# Side-chain changes in a nanobody against a DNA-packaging protein

Target, a DNA-packaging protein from Bacillota (possibly one domain of it): MMLELVRKALRVDGPDHDEEIQGLIAAARADLALSGVALEKAQSDDDPLIERAIITYCRAEFDYADQATDKLRQSYEMLKRHLTLSEEYRGGSS

Starting nanobody: DVQLVESGGGLVQPGGSLRLSCAASESILRIGNMAWYRQGPGEQRELVAVILTNGKALYADSVKGRFTISRDNAKNMVYLLMSNLRPEDTAVYYCNRLGGNPWGQGTQVTVSS

A model of the two together, with the target as the first chain:
Amino acid sequence: MMLELVRKALRVDGPDHDEEIQGLIAAARADLALSGVALEKAQSDDDPLIERAIITYCRAEFDYADQATDKLRQSYEMLKRHLTLSEEYRGGSS
Amino acid sequence: DVQLVESGGGLVQPGGSLRLSCAASESILRIGNMAWYRQGPGEQRELVAVILTNGKALYADSVKGRFTISRDNAKNMVYLLMSNLRPEDTAVYYCNRLGGNPWGQGTQVTVSS
Repeated sequence: MMLELVRKALRVDGPDHDEEIQGLIAAARADLALSGVALEKAQSDDDPLIERAIITYCRAEFDYADQATDKLRQSYEMLKRHLTLSEEYRGGSS
Repeated sequence: DVQLVESGGGLVQPGGSLRLSCAASESILRIGNMAWYRQGPGEQRELVAVILTNGKALYADSVKGRFTISRDNAKNMVYLLMSNLRPEDTAVYYCNRLGGNPWGQGTQVTVSS
């Protein structure tokens, strides 16, 4: 489950942050789709690259005061660019 | 089953503005994240803007700075304020939840001099 994967990546126990985390997951999926990733891929729960992109986004945004935040944002942007240029993930025609 | 009715489209000159409205048959808080899509002549439907339940708005690059999505949870309304319209914005505009089905009839926006 995406929520459980993100909880582990953020080192968060229990459900106290679930509403915030689910909001970040939804924001990541929306950003991918708006950037040109196919909607069905952006909504996927079982694609490893989509999972990696969502986790990276959530790590960058959950604790924005961390110095690693800039590097995480750069990593997300690089992975997003890779996805938008990949025929498998790109929305619209082949 | 949720019904969404789009309105507010019309003919507008380049540089003009329109405000689109989406009336929902049930609570948009329960529906969740809402979006506007558009489909130009002979094109595939594309996602234009998303408004999350927490109020965060996200936009396609082609409309950033020109379009504003908002939601009024009390009125079960979603809006798209379109400014500085261009001929390439001509499309049928659809409201839905993010990733949703089925689609309504939409509302036609035509930007022409």

The site is mostly helical, with target Ala26, Ala27, Ala30, Ala33 and Leu34 forming a nonpolar patch beside target Asp31. From the nanobody's CDR2, Val50 covers target Ala30 and Leu34, Leu52 meets target Ala26 and Ala27, Lys56 rests on target Ala27, and Leu58 lies against target Asp31. Framework Leu47 contacts target Ala33 and Leu34, while Leu98 in CDR3 reaches target Ala30.

Numbering is sequential along each chain and follows no antibody scheme. All changes are in the nanobody, and each variant is compared with the reference, the best design so far. The structures and outcomes here are a model's predictions, plausible but untested by experiment.

## 1. V50I+L52I+L58F

Would you expect V50I+L52I+L58F to be a gain or a loss for binding?

Prediction: A loss. The original CDR2 residues cover the target's alanine patch, Asp31 and Leu34, whereas the variant cannot be placed reliably. Extra bulk or altered branching may spoil a close fit, but no single change can be blamed.

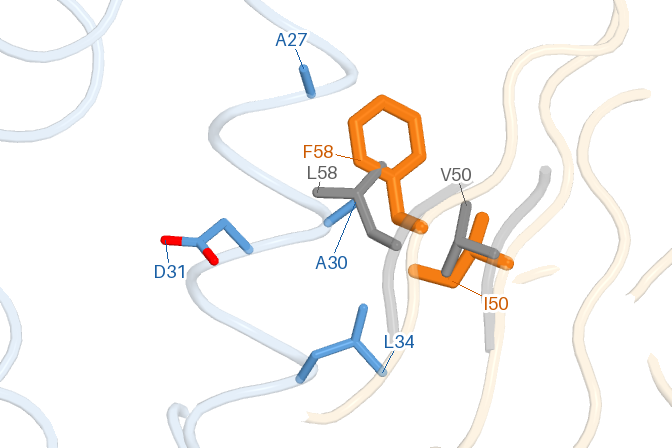
L58F and V50I near target Ala27, Ala30, Asp31 and Leu34, with old side chains gray, new ones orange and target residues blue. Each close-up shows one of several predicted models, with close polar atoms joined by dashes; only those that persist from model to model count as bonds in the text.

## 2. L58Q

Is L58Q predicted to strengthen or weaken binding?

Prediction: It weakens it. Leu58 lies against target Asp31, and with glutamine there is no dependable binding position. A polar amide may be a poor substitute for leucine so near the nonpolar patch.

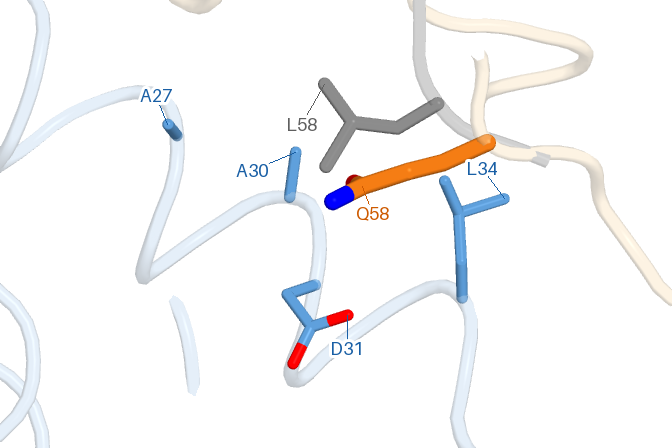
L58Q with target Ala27, Ala30, Asp31 and Leu34.

## 3. L58R

My budget covers only variants expected to improve binding. Does L58R qualify?

Prediction: It does not; modelled binding falls sharply. Arginine could in principle pair with target Asp31, which Leu58 touches, but no convincing complex emerges. Nonpolar packing seems to matter more here than opposite charges.

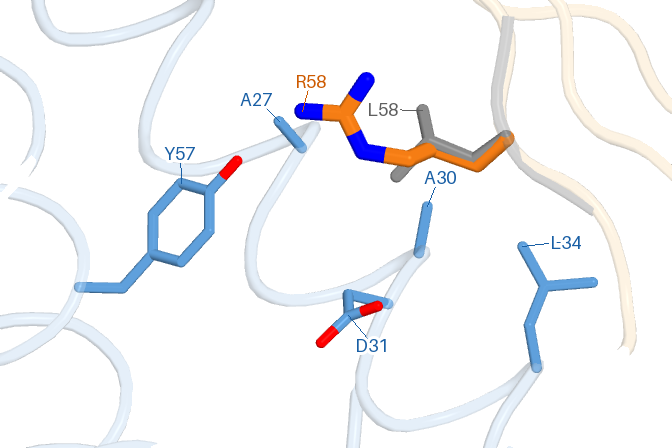
L58R, overlaid on the reference pose, with target Ala27, Ala30, Asp31, Leu34 and Tyr57.

## 4. V50F

Is V50F a likely gain or loss for binding?

Prediction: Seemingly a loss. Val50 fits against target Ala30 and Leu34, and phenylalanine leaves the nanobody's placement uncertain. The ring is probably too large for that space.

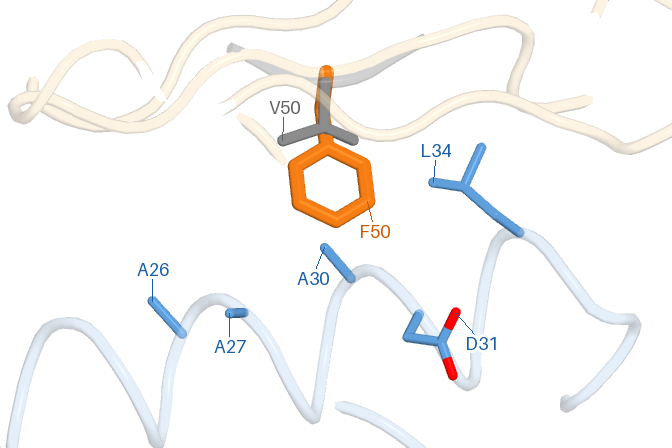
V50F, overlaid on the reference pose, with target Ala26, Ala27, Ala30, Asp31 and Leu34.

## 5. Y59N

Should we expect Y59N to strengthen or weaken binding?

Prediction: It weakens it. Tyr59 in CDR2 only grazes target Leu34, yet the asparagine variant has no reliable pose. So light a contact hardly explains the loss; the ring may help support the loop.

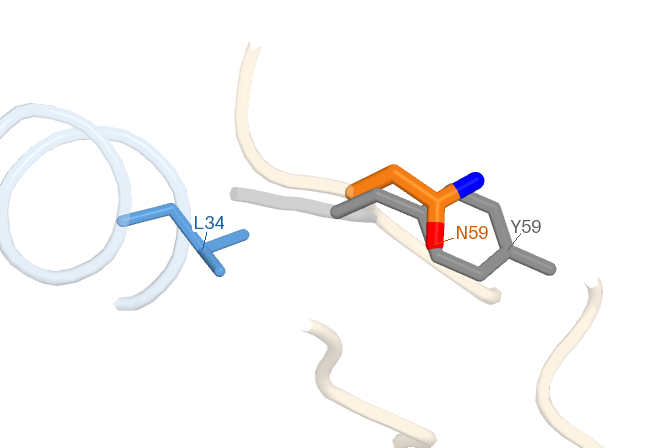
Y59N beside target Leu34.

## 6. R30S

If only predicted improvements are worth making, does R30S qualify?

Prediction: It qualifies; computed binding goes up. Neither arginine nor serine at this CDR1 position keeps a steady hold on the target, so contacts do not explain the gain. R30S is carried into the reference.

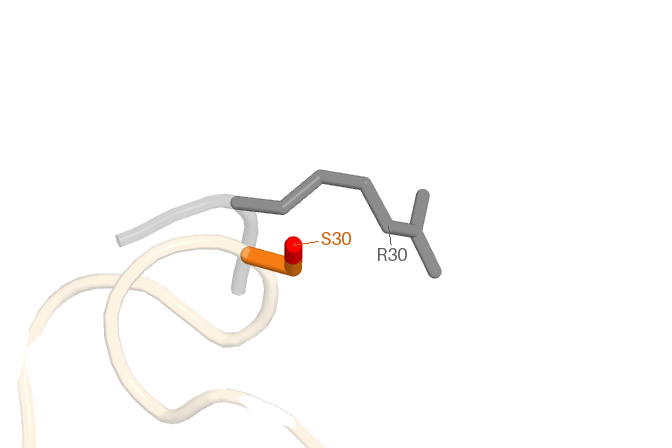
R30S, with no target residue near enough to draw.

## 7. L52G+Y59W+L98I

Would you forecast a gain or a loss for L52G+Y59W+L98I?

Prediction: A loss. The nanobody sits differently. Gly52 gives up leucine's contacts with target Ala26 and Ala27 and merely brushes target Leu34, while Trp59 has no lasting contact. Ile98 meets target Ala27 and Asp31 and forms a backbone hydrogen bond to target Tyr57. These new contacts apparently fail to make up for the old arrangement.

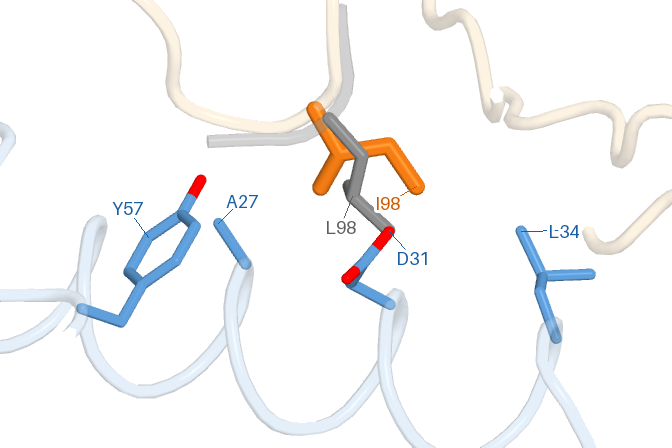
L98I, with the old binder overlaid on the new pose, near target Ala27, Asp31, Leu34 and Tyr57.

## 8. K56R

Is K56R predicted to strengthen or weaken binding?

Prediction: It strengthens it greatly. Arg56 keeps lysine's contact with target Ala27 and adds a hydrogen bond to target Tyr57. Its longer reach and flat guanidinium group may suit this spot better than lysine's amine, though the bond need not be the whole cause. K56R joins the reference.

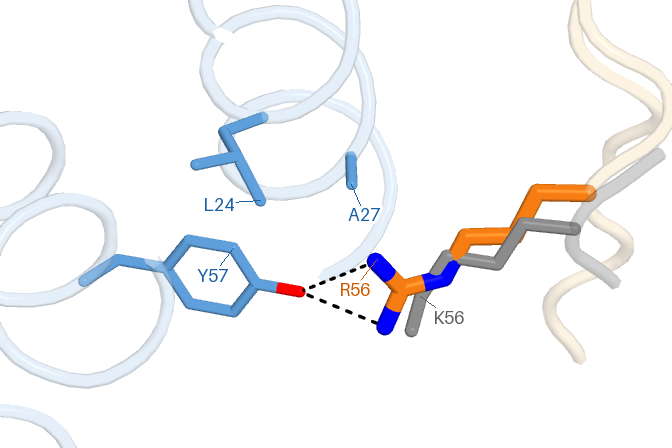
K56R with target Leu24, Ala27 and Tyr57.

## 9. L58K

Does L58K earn a place in a budget reserved for predicted gains?

Prediction: No; expected binding drops steeply. In this reference Leu58 contacts target Ala27, Ala30 and Asp31, and with lysine the complex becomes uncertain. As with glutamine and arginine, a polar tip appears unwelcome here despite the neighboring acid.

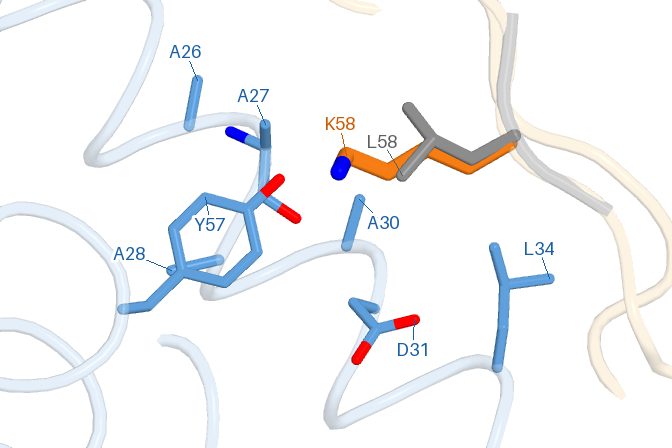
L58K, overlaid on the reference pose, with target residues including Ala27, Ala30 and Asp31.

## 10. R56S+Y59L+G99F

Do you expect a gain or a loss from R56S+Y59L+G99F?

Prediction: Seemingly a loss. In CDR3, Gly99 only skims target Leu39, while Phe99 presses against target Arg29, Ala30 and Gln43. Leu59 still grazes target Leu34, but Ser56 loses target Ala27 and Tyr57. The nanobody also shifts, taking Leu52 off target Ala26 and Ala27 and Leu58 off target Ala30. The new packing may cost too much of the CDR2 interface.

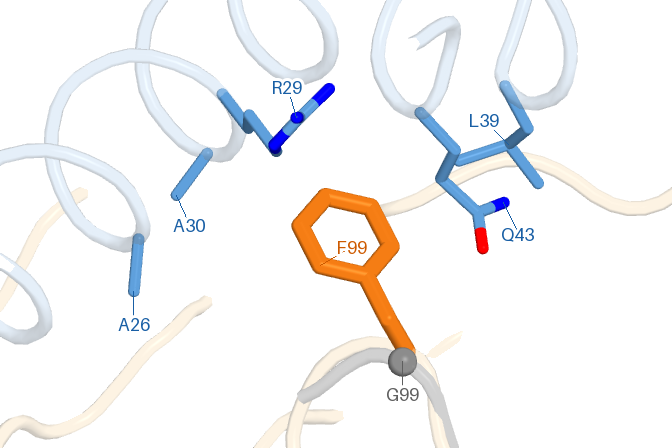
G99F, with the old binder overlaid on the new pose, near target Ala26, Arg29, Ala30, Leu39 and Gln43.

## 11. L52V

Does L52V strengthen or weaken modelled binding?

Prediction: It weakens it greatly. Valine still touches target Ala26 and Ala27, but nanobody Arg56 loses its contact with target Ala27. The shorter, beta-branched side chain may change how the loop sits on the helix, disturbing a neighbor while keeping its own partners.

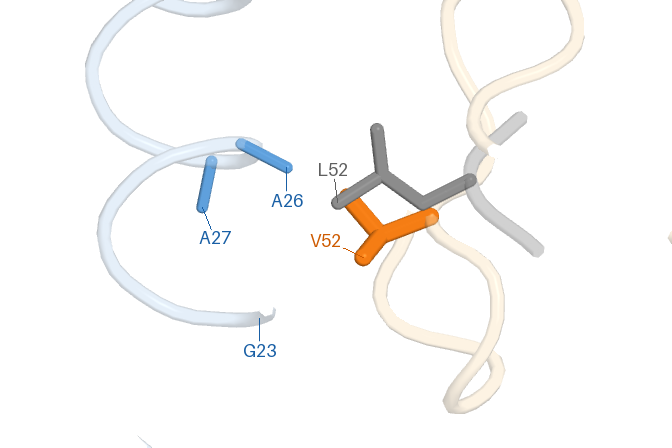
L52V with target Gly23, Ala26 and Ala27.

## 12. L29V+G32D+N101D

I can fund only expected improvements. Does L29V+G32D+N101D qualify?

Prediction: It does; modelled binding rises. Positions 29 and 32 in CDR1 and 101 in CDR3 have no steady target contact before or after, and Leu58 even loses target Ala30. The contacts leave the gain unexplained, and the changes enter the reference together with no individual credit.

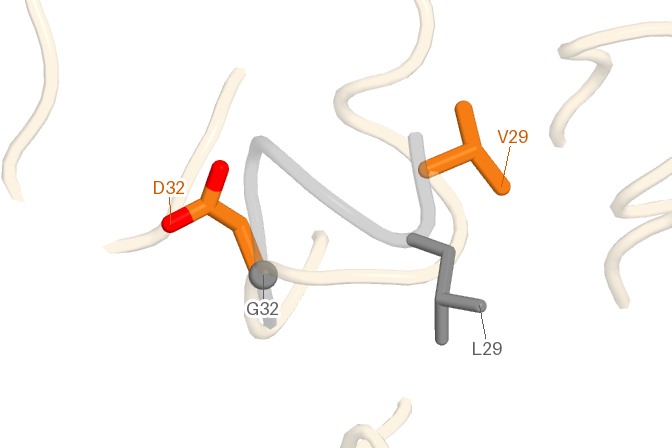
L29V and G32D, with the old binder overlaid on the new pose and no target residue near enough to draw.

## 13. A57I+L98F+D101E

Is A57I+L98F+D101E a likely gain or loss?

Prediction: A loss. Leu98, which now rests on target Leu39, gives way to a ring against target Arg29, Ala30 and Gln43. Nanobody Tyr37 picks up target Leu39, but Val50 loses target Leu34. Positions 57 and 101 remain without steady contacts. Bulk in CDR3 may again come at CDR2's expense, although L98F is not tested alone.

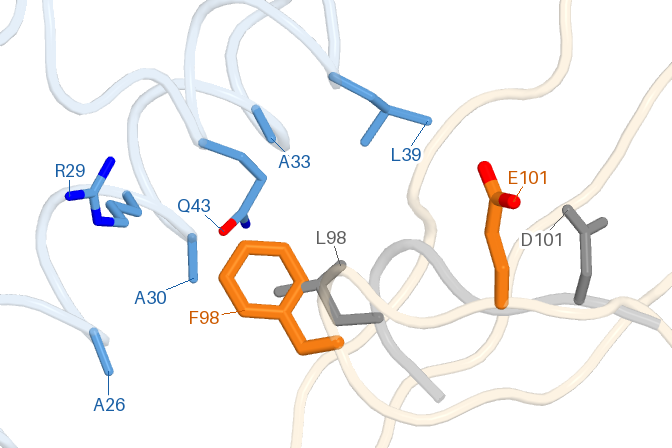
L98F and D101E with target residues including Arg29, Ala30, Leu39 and Gln43.

## 14. R56K+L58K+L98M

Is R56K+L58K+L98M predicted to strengthen or weaken binding?

Prediction: It weakens it severely. The replaced residues contact target Ala27, Tyr57, Asp31 and Leu39, and the variant has no trustworthy pose. This fits the earlier results for lysine at positions 56 and 58, while the effect of Met98 cannot be separated.

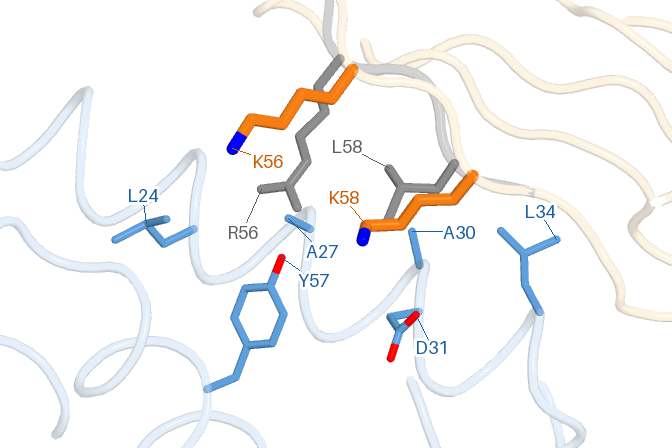
L58K and R56K with target residues including Ala27, Asp31 and Tyr57.

## 15. R56V

With funds only for predicted gains, does R56V qualify?

Prediction: It does not; computed binding is about flat, and Arg56 stays. Valine keeps neither the contact with target Ala27 nor the hydrogen bond to target Tyr57, so both appear dispensable in this reference. The earlier K56R gain may partly reflect the removal of lysine.

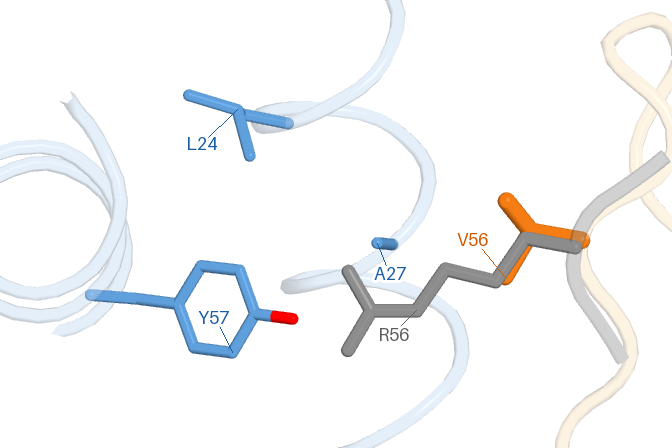
R56V with target Leu24, Ala27 and Tyr57.

## 16. L52V+Y59F+G99S

Would you expect L52V+Y59F+G99S to be a gain or a loss?

Prediction: A large loss. Val52 keeps target Ala27 but trades target Ala26 for Gly23, and Arg56 again comes off target Ala27. Phe59 still brushes target Leu34, and Ser99 retains a light touch on target Gln43 but not Leu39. L52V is the likeliest cause, given its effect alone.

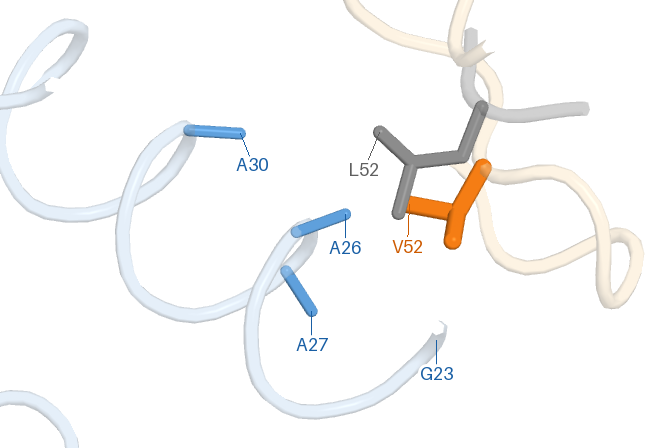
L52V with target Gly23, Ala26, Ala27 and Ala30.

## 17. Y59H

Is Y59H expected to strengthen or weaken binding?

Prediction: Neither; it stays about the same, and Tyr59 is kept. Histidine grazes target Leu34 as tyrosine does. Set beside the loss with asparagine, this suggests that a ring is useful here, though it need not be tyrosine's.

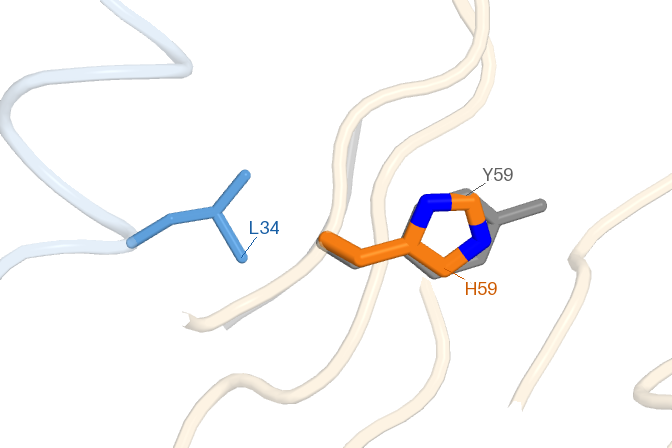
Y59H beside target Leu34.

## What the target wants from a binder

The best design carries L29V+R30S+G32D+K56R+N101D and is predicted to bind far better than the start, with a confidently modelled interface.

Final nanobody: DVQLVESGGGLVQPGGSLRLSCAASESIVSIDNMAWYRQGPGEQRELVAVILTNGRALYADSVKGRFTISRDNAKNMVYLLMSNLRPEDTAVYYCNRLGGDPWGQGTQVTVSS

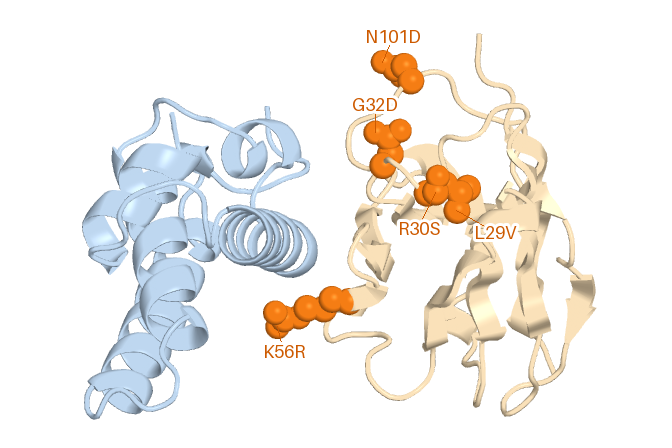
The final complex, with the target pale blue, the nanobody pale orange and side chains that differ from the start as orange spheres.

The predictions favor moderately sized aliphatic side chains over the target's alanine-rich surface: Leu47 on target Ala33 and Leu34, Val50 on target Ala30 and Leu34, Leu52 on target Ala26 and Ala27, and Leu58 against target Asp31. Around these, Leu98 meets target Leu39 and framework Gln44 meets target Gly92. Nanobody positions 44 and 47 are never varied, so their preferences remain open.

At nanobody position 56, the predictions favor arginine, which hydrogen-bonds to target Tyr57, over lysine, although valine does about as well as arginine in the final background. Tyrosine and histidine both serve at 59. The retained CDR1 and CDR3 changes bring predicted gains without steady target contacts.

The predictions argue against polar or positively charged side chains at nanobody position 58, valine at 52, phenylalanine at 50 and asparagine at 59. More tentatively, they disfavor large rings at 98 or 99, whose new contacts come alongside lost CDR2 packing.